The starting design is a 63-residue minibinder that lays two helices against a cyanovirin-N domain-containing protein from Calotrichaceae, covering several strands and the loops beside them. The structures here are models, and every gain or loss in binding is a computed prediction that no experiment has checked.

Target sequence: MKNLVKNLIKFSGITLTIITPLLAFSQESLAQSSFASSCNNSSIAGDTLSASCRTRNGSFKKTSIRIRGITNNNGNLVSVGRNRASNFQSSCNNIAIAGDTLSANCRRRNGSFNRTSIRVPGIQNKKWHLSY

Starting binder: MSKYTKEQLIDMLMDISNLYIKALRDFYFAVGVSFAEEDRLIDEAIDETEEIVDEFEKWLDKQ

Here is the predicted structure of the unmutated complex.
Amino acid sequence: MKNLVKNLIKFSGITLTIITPLLAFSQESLAQSSFASSCNNSSIAGDTLSASCRTRNGSFKKTSIRIRGITNNNGNLVSVGRNRASNFQSSCNNIAIAGDTLSANCRRRNGSFNRTSIRVPGIQNKKWHLSY
Amino acid sequence: MSKYTKEQLIDMLMDISNLYIKALRDFYFAVGVSFAEEDRLIDEAIDETEEIVDEFEKWLDKQ
């Protein structure tokens, strides 16, 4: 009887750890952008990313997408996931993009500005379209 | 004499597909479609436009 209860407790702990790695894999997959490997001439205006992306015949086509889920947390760019609109553009200036790296001067709560950067997650070149 | 190559015709069609996808995104943003639903709808539209480009290329190969 006591060994069965101990095994059930171990089984419960095992199931919790299994769920956690699965969620981590999902987040890691969504955190990685791939567009920079097949797109060039990236630019940013507000929250809108533009790039020239390789097509099926090797030519390049201009495409754009609004970056999602990037916010200013007390002067630092952070991601809050792809199911929210970005708002960093309202409190950051000197916004630039290089490859998949977004950089900006972002306002802290005390009014000072901090130069910060983040790798933009989750954007791909889907059949010559920037897309999530 | 104005003559379009197969590559030029495919290229024009891909330009139109980019304009179409951008117009769809702007529309979904304006009406407030959730991001999860937008992703599903845009993925379908991207697949449909690629299918049209592929079918057009196959038709051109027969000319």
């Amino acid at each position: 009887m006591k060994n069965l209860v101990k095994n059930l407790i171990k089984f419960s702990g095992i199931t919790l750890t299994i769920i956690t790695p699965l969620l981590a894999f999902s987040q890691e997959s969504l955190a990685q952008s791939s567009f920079a490997s097949s797109c060039n001439n990236s630019s940013i205006a507000g929250d809108t990313l533009s790039a020239s992306c390789r097509t099926r015949n090797g030519s390049f086509k201009k495409t754009s997408i609004r970056i999602r889920g990037i916010t200013n947390n007390n002067g630092n760019l952070v991601s809050v996931g792809r199911n929210r609109a970005s708002n960093f553009q309202s409190s950051c200036n000197n916004i630039a993009i290089a490859g998949d790296t977004l950089s900006a001067n972002c306002r802290r709560r005390n009014g000072s500005f901090n130069r910060t950067s983040i790798r933009v997650p989750g954007i791909q070149n889907k059949k010559w379209h920037l897309s999530y | 004499m104005s003559k379009y190559t197969k590559e030029q015709l495919i290229d024009m069609l891909m330009d139109i597909s980019n304009l179409y996808i951008k117009a769809l995104r702007d529309f979904y943003f304006a009406v407030g479609v959730s991001f999860a639903e937008e992703d599903r709808l845009i993925d379908e539209a991207i697949d449909e436009t690629e299918e049209i480009v592929d079918e057009f290329e196959k038709w051109l190969d027969k000319q």

The site is rich in lysine and arginine. On the binder's first helix, D11 and D15 pair with target K61, while M14, S17, N18 and I21 gather around target W128 and H129. On the second, F35 rests against target R68 and the N83–A85 loop, and a run of acidic residues from E38 to E57 forms salt bridges with target R68, R82, K126, K127 and R56.

Each candidate is built on the best design so far, called the baseline, and compared with it. Replacements are always in the binder.

## Candidate 1

M14K/F35Y/D47W is predicted to be very harmful. Y35 keeps the phenylalanine's neighbours, but W47 gives up the salt bridge to target K127, and K14 shifts from target R56 toward K61. Removing an acid and adding a base probably suits this positive surface poorly.

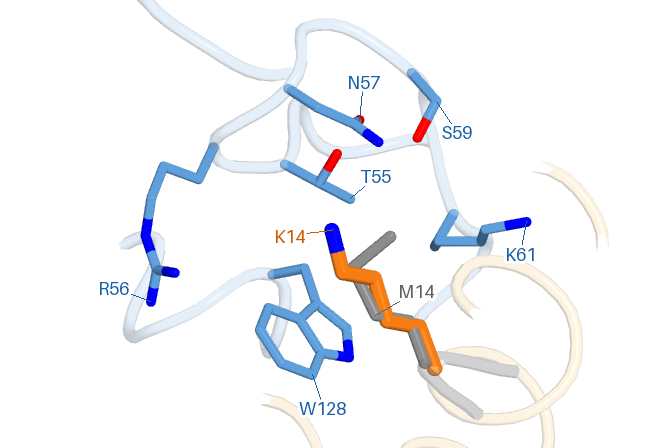
M14K near target R56, K61 and W128, with the old side chain gray, the new one orange and target residues blue. In every panel, a dashed line is a polar contact in that particular model; some don't hold up in repeat predictions, and the text doesn't count them.

## Candidate 2

With I21T/D39V, predicted affinity falls. The smaller T21 still touches target H129. V39 lies against target Y132 but cannot replace the aspartate's salt bridges to target R68 and R82, a likely source of the loss.

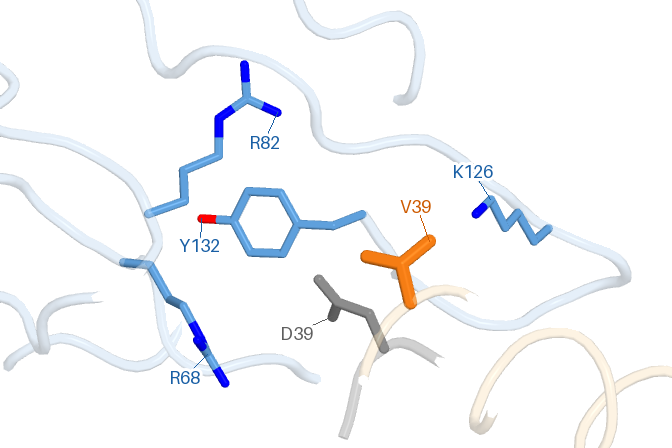
D39V among target R68, R82 and Y132.

## Candidate 3

D11Y/D39F/D43R is far inferior by the score, and the model cannot place the binder reliably. The original aspartates paired with target K61, R68, R82 and K126. Aromatic rings cannot supply that charge, and an arginine at 43 could repel the lysine it faces.

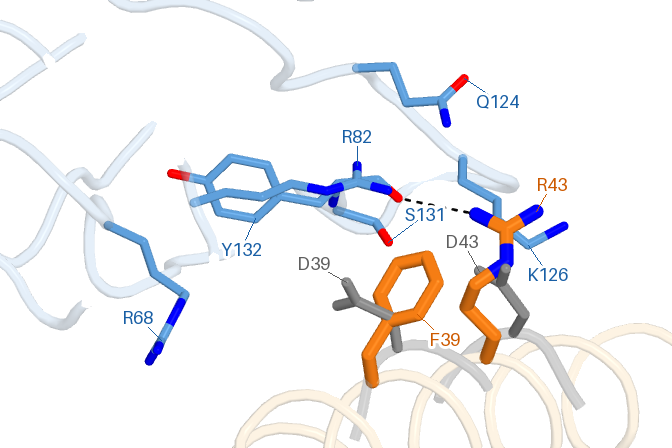
D43R and D39F near target R68, R82 and K126.

## Candidate 4

The modelled interaction gets much weaker with M14D/N18D/E50M. D14 loses the methionine's contact with target T55 and R56, D18 loses the asparagine's hydrogen bonds to target K62, W128 and H129, and M50 no longer touches that tryptophan. Even on a basic target, added acids may be unwelcome beside a large hydrophobic ring.

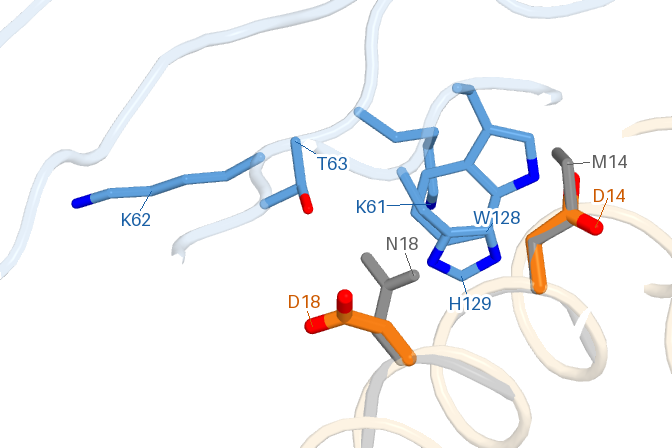
N18D and M14D near target K61, W128 and H129, with the old binder laid onto the new pose.

## Candidate 5

K22S/I46Q is predicted to be harmful. Binder K22 only grazed target S64, so the larger contact change is at 46. There the isoleucine nestled against target K126, K127 and H129, whereas glutamine offers a hydrogen bond to target S131, which may not repay the lost packing.

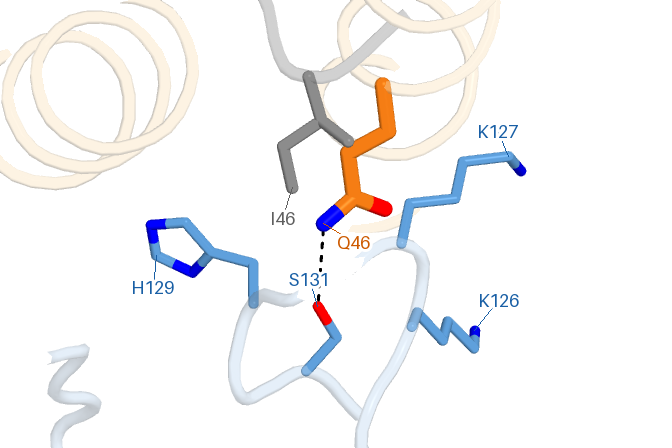
I46Q beside target K126, K127, H129 and S131.

## Candidate 6

Predicted affinity falls sharply for F29E/F35D/V53I, with no dependable placement of the binder. F29 had leaned on target R66, and F35 on target R68 and the nearby loop. Arginines offer flat surfaces as well as charge, so losing both rings plausibly matters more than enlarging V53 beside target R56 and W128.

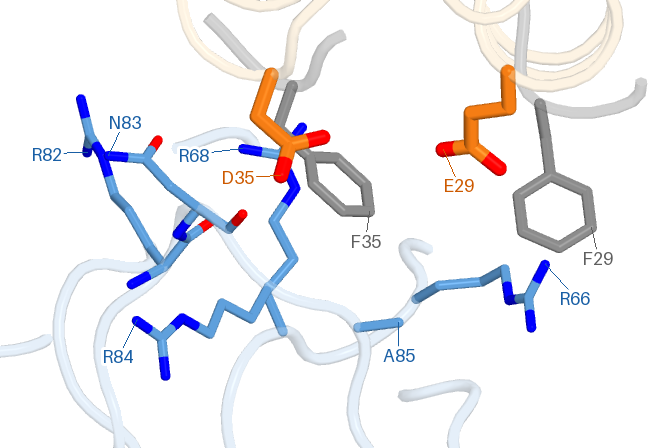
F35D and F29E near target R66, R68 and the R82–A85 loop.

## Candidate 7

D15N/D39P makes the modelled interaction much weaker and leaves the binding arrangement uncertain. Both replacements remove a charge, one paired with target K61 and the other with target R68 and R82. Proline also lacks a backbone NH and may distort the second helix.

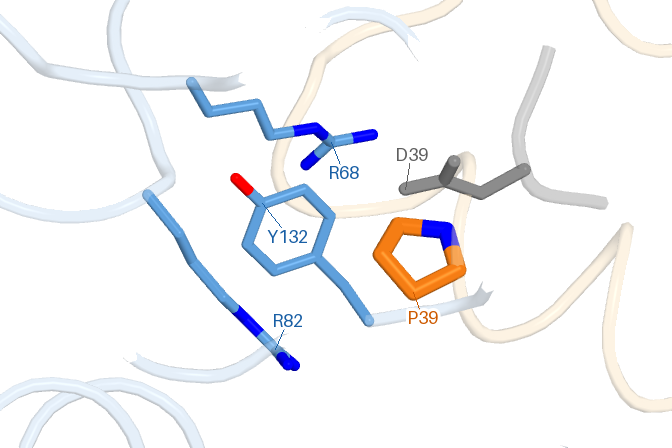
D39P near target R68, R82 and Y132.

## Candidate 8

By the score, D15E/F35D/E50W is far inferior. The modelled complex is too uncertain to read new contacts from. E15 retains the charge that faced target K61, but D35 removes the ring from the target's N83–A85 loop, and W50 puts considerable bulk where glutamate met target K127 and W128.

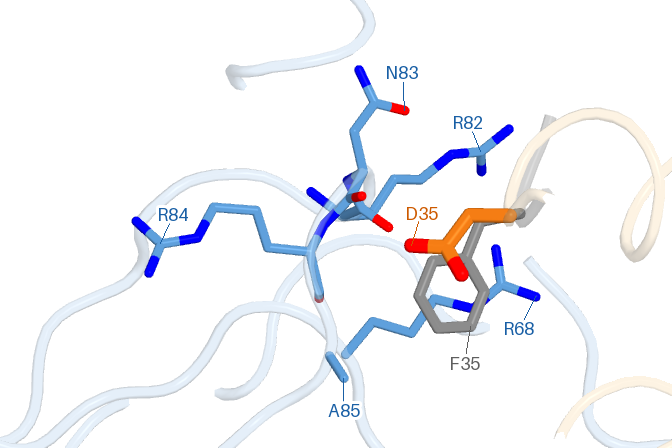
F35D beside target R68 and the R82–A85 loop.

## Candidate 9

F29Y/D54E is predicted to be harmless, with no clear gain either. Y29 rests on target R66 as phenylalanine did, so a hydroxyl seems tolerated there. E54 loses the salt bridge to target R56, perhaps cheaply because binder E57 still pairs with it. The baseline stays.

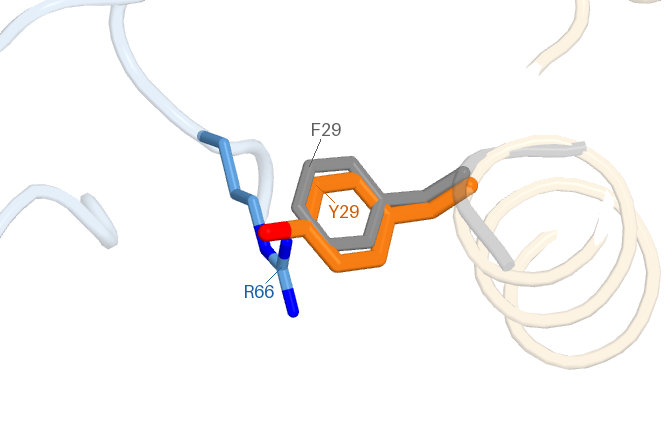
F29Y beside target R66.

## Candidate 10

Predicted affinity holds about level with N18Q/I46R/V53Y. Q18 trades the asparagine's hydrogen bonds for contact with target W128 and a bond to its backbone, while Y53 keeps the valine's partners. R46 lies along target K126 and K127 and hydrogen-bonds to the K126 backbone and S131, possibly offsetting the repulsion between like charges. None of these is carried forward.

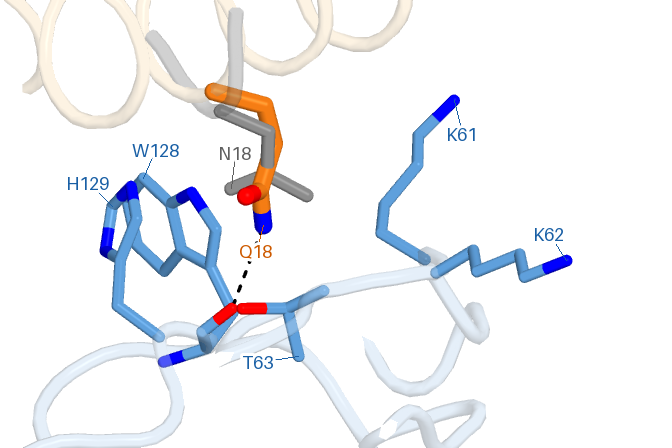
N18Q near target K62, W128 and H129.

## Candidate 11

F35L/E38L/D39Q is predicted to be strongly harmful, and the binder finds no trustworthy position. All the original side chains met target R68, F35 by packing and the acids through salt bridges. Losing ring and charges together probably undoes this end of the interface.

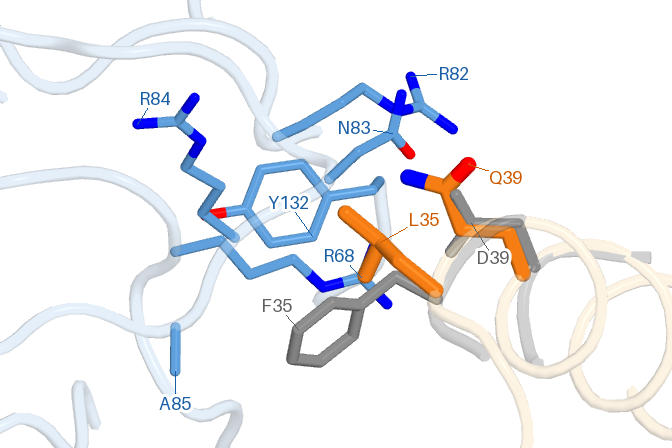
F35L and D39Q near target R68 and R82, with the variant laid onto the earlier design's pose.

## Candidate 12

With N18R/R25K/E50Q, the modelled interaction gets stronger, and this becomes the baseline. Binder R25 sat close to the like charge of target R68. K25 avoids that approach and hydrogen-bonds to the backbones of target S64 and L130, which may be the benefit. R18 rests on target W128 without the asparagine's hydrogen bonds, and Q50 touches only target K127. The credit cannot be divided among the replacements.

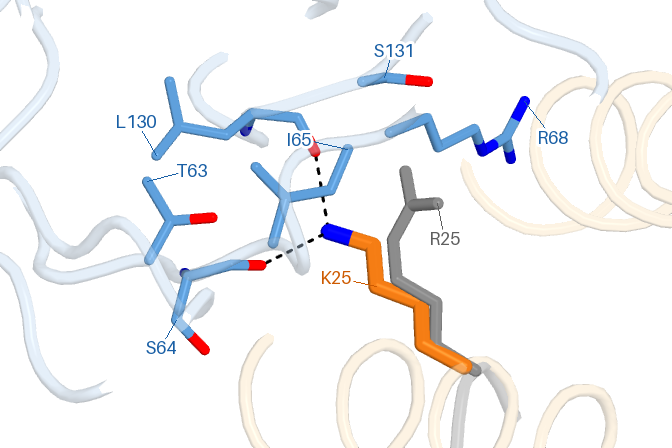
R25K among target S64, I65, R68 and L130.

## Candidate 13

D39E/I46V sends predicted affinity sharply down. E39 preserves the salt bridges to target R68 and R82 and adds contact with target Y132. The shorter V46 keeps target K127 and H129 but loses K126. These modest shifts do not readily explain so large a drop.

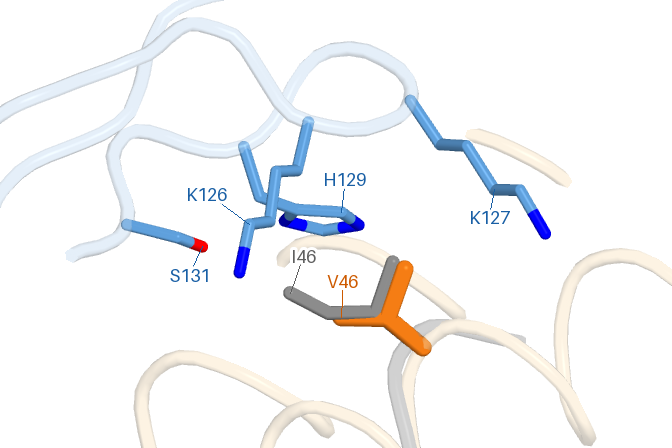
I46V beside target K126, K127 and H129.

## Candidate 14

K25Q/I42R/D43E scores as greatly inferior. Q25 touches target I65 but forfeits the lysine's hydrogen bonds to the target backbone. R42, replacing a barely engaged isoleucine, now bonds to the backbone of target L130, while E43 loses the salt bridge to target K126. The new bond apparently cannot make up for those lost.

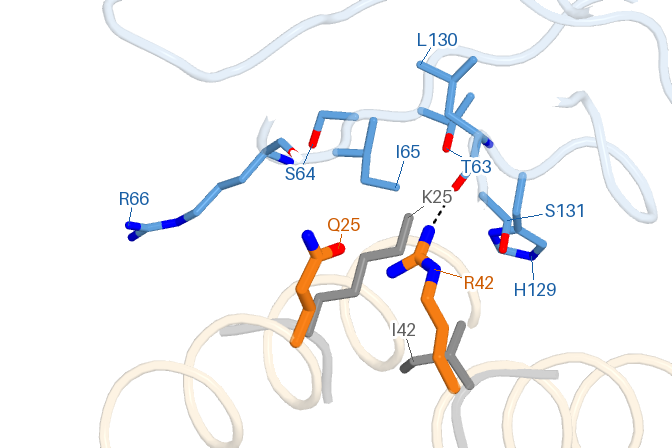
K25Q and I42R near target S64, I65 and L130.

## Candidate 15

F35H/I42L/D54G is predicted to do substantial harm. H35 gains a hydrogen bond to the backbone of target R82 but loses target A85, and L42 makes no lasting contact. G54 drops the salt bridge to target R56. Since that bridge vanished harmlessly in candidate 9, the more polar ring or glycine's tendency to loosen helices seems a likelier cause.

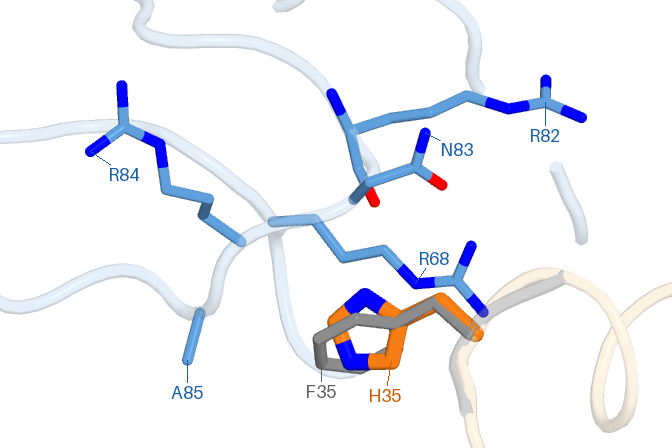
F35H against target R68 and the R82–A85 loop.

## Candidate 16

Predicted affinity rises with R18Q/Q50D, and both replacements join K25 in the baseline. Where R18 touched only target W128, Q18 also meets target K61 and H129, and it removes a positive charge. D50 keeps the contact with target K127, forms salt bridges with it and target R56, and hydrogen-bonds to R56 through its own backbone. Both changes plausibly improve the charge match, though neither is tested alone.

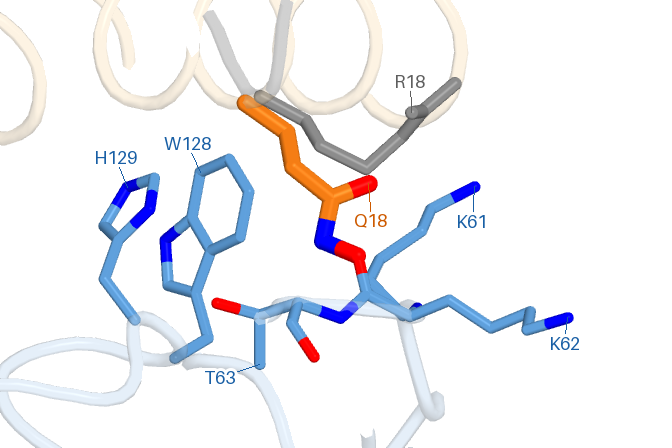
R18Q near target K61, W128 and H129.

## Candidate 17

The modelled interaction weakens greatly with I21F/F35Q. F21 still meets target H129, gaining no new partner for its size. Q35 hydrogen-bonds to target R68 but loses target R84 and A85, suggesting that a flexible amide covers this loop less well than phenylalanine.

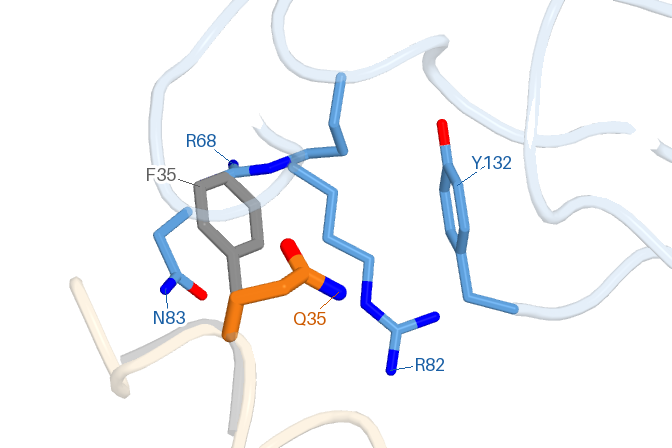
F35Q near target R68 and N83, with the old binder laid onto the new pose.

## Candidate 18

D15E/S17K is markedly inferior by the score. E15 keeps the salt bridge to target K61, but both it and binder M14 lose their packing there. K17 reaches target W128 and H129, which serine only brushed. The cost may come from looser packing or the added positive charge.

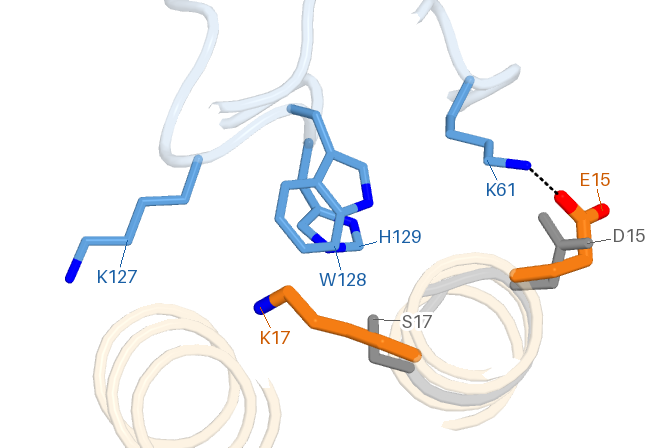
S17K and D15E near target K61, W128 and H129.

## Candidate 19

With F35D/A36E/D50K, predicted affinity falls steeply and the binder's placement becomes unreliable. D35 removes the ring from the target loop, and E36 replaces an alanine that only skimmed target N83. K50 reverses the charge that paired with target R56 and K127, so both ends of the interface are probably disturbed.

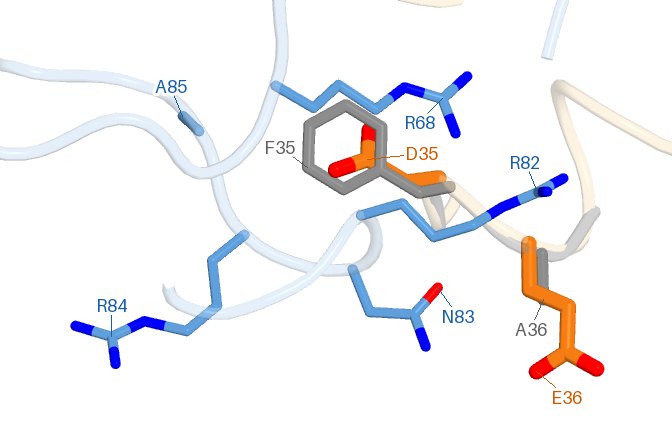
F35D and A36E near target R68 and the R82–A85 loop, with the variant laid onto the earlier design's pose.

## What the target wants

The best design is candidate 16, which differs from the start by N18Q/R25K/E50D. It is predicted to bind better than the start, and its interface is modelled with confidence.

Final binder: MSKYTKEQLIDMLMDISQLYIKALKDFYFAVGVSFAEEDRLIDEAIDETDEIVDEFEKWLDKQ

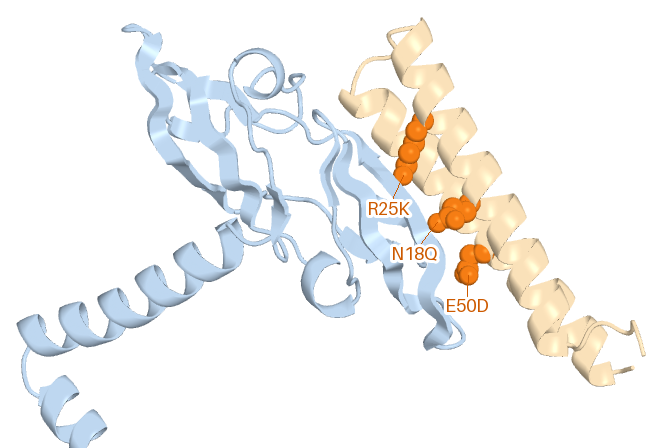
The whole final complex, with the target pale blue, the binder pale orange and side chains that differ from the start as orange spheres.

The predictions favor acids placed directly opposite the target's basic residues: binder D11 and D15 at target K61, E38 and D39 at target R68, D39 also at R82, D43 at K126, and D47 and D50 at K127. Binder D50, D54 and E57 share target R56, where the bridge from D54 appears dispensable. Length may matter too, since every candidate with glutamate at binder position 15, 39 or 43 fares poorly.

Between these charges, the models favor hydrophobic cover: binder M14 at target W128, I21 at target H129, an aromatic ring at 29 against target R66, and F35 across target R68 and the N83–A85 loop. Binder position 46 seems to need contact with target K126 and K127, which isoleucine provides and arginine can also make. The preferred polar residues are glutamine at binder position 18, beside target W128 and H129, and lysine at 25, reaching the target backbone.

The clearest changes to avoid are replacing binder F35 or D39, since every candidate that does so is predicted to be weaker. Stripping paired acids, or putting proline or glycine into the helices, also looks risky. Because replacements always come in groups here, these preferences are inferences from the overall pattern.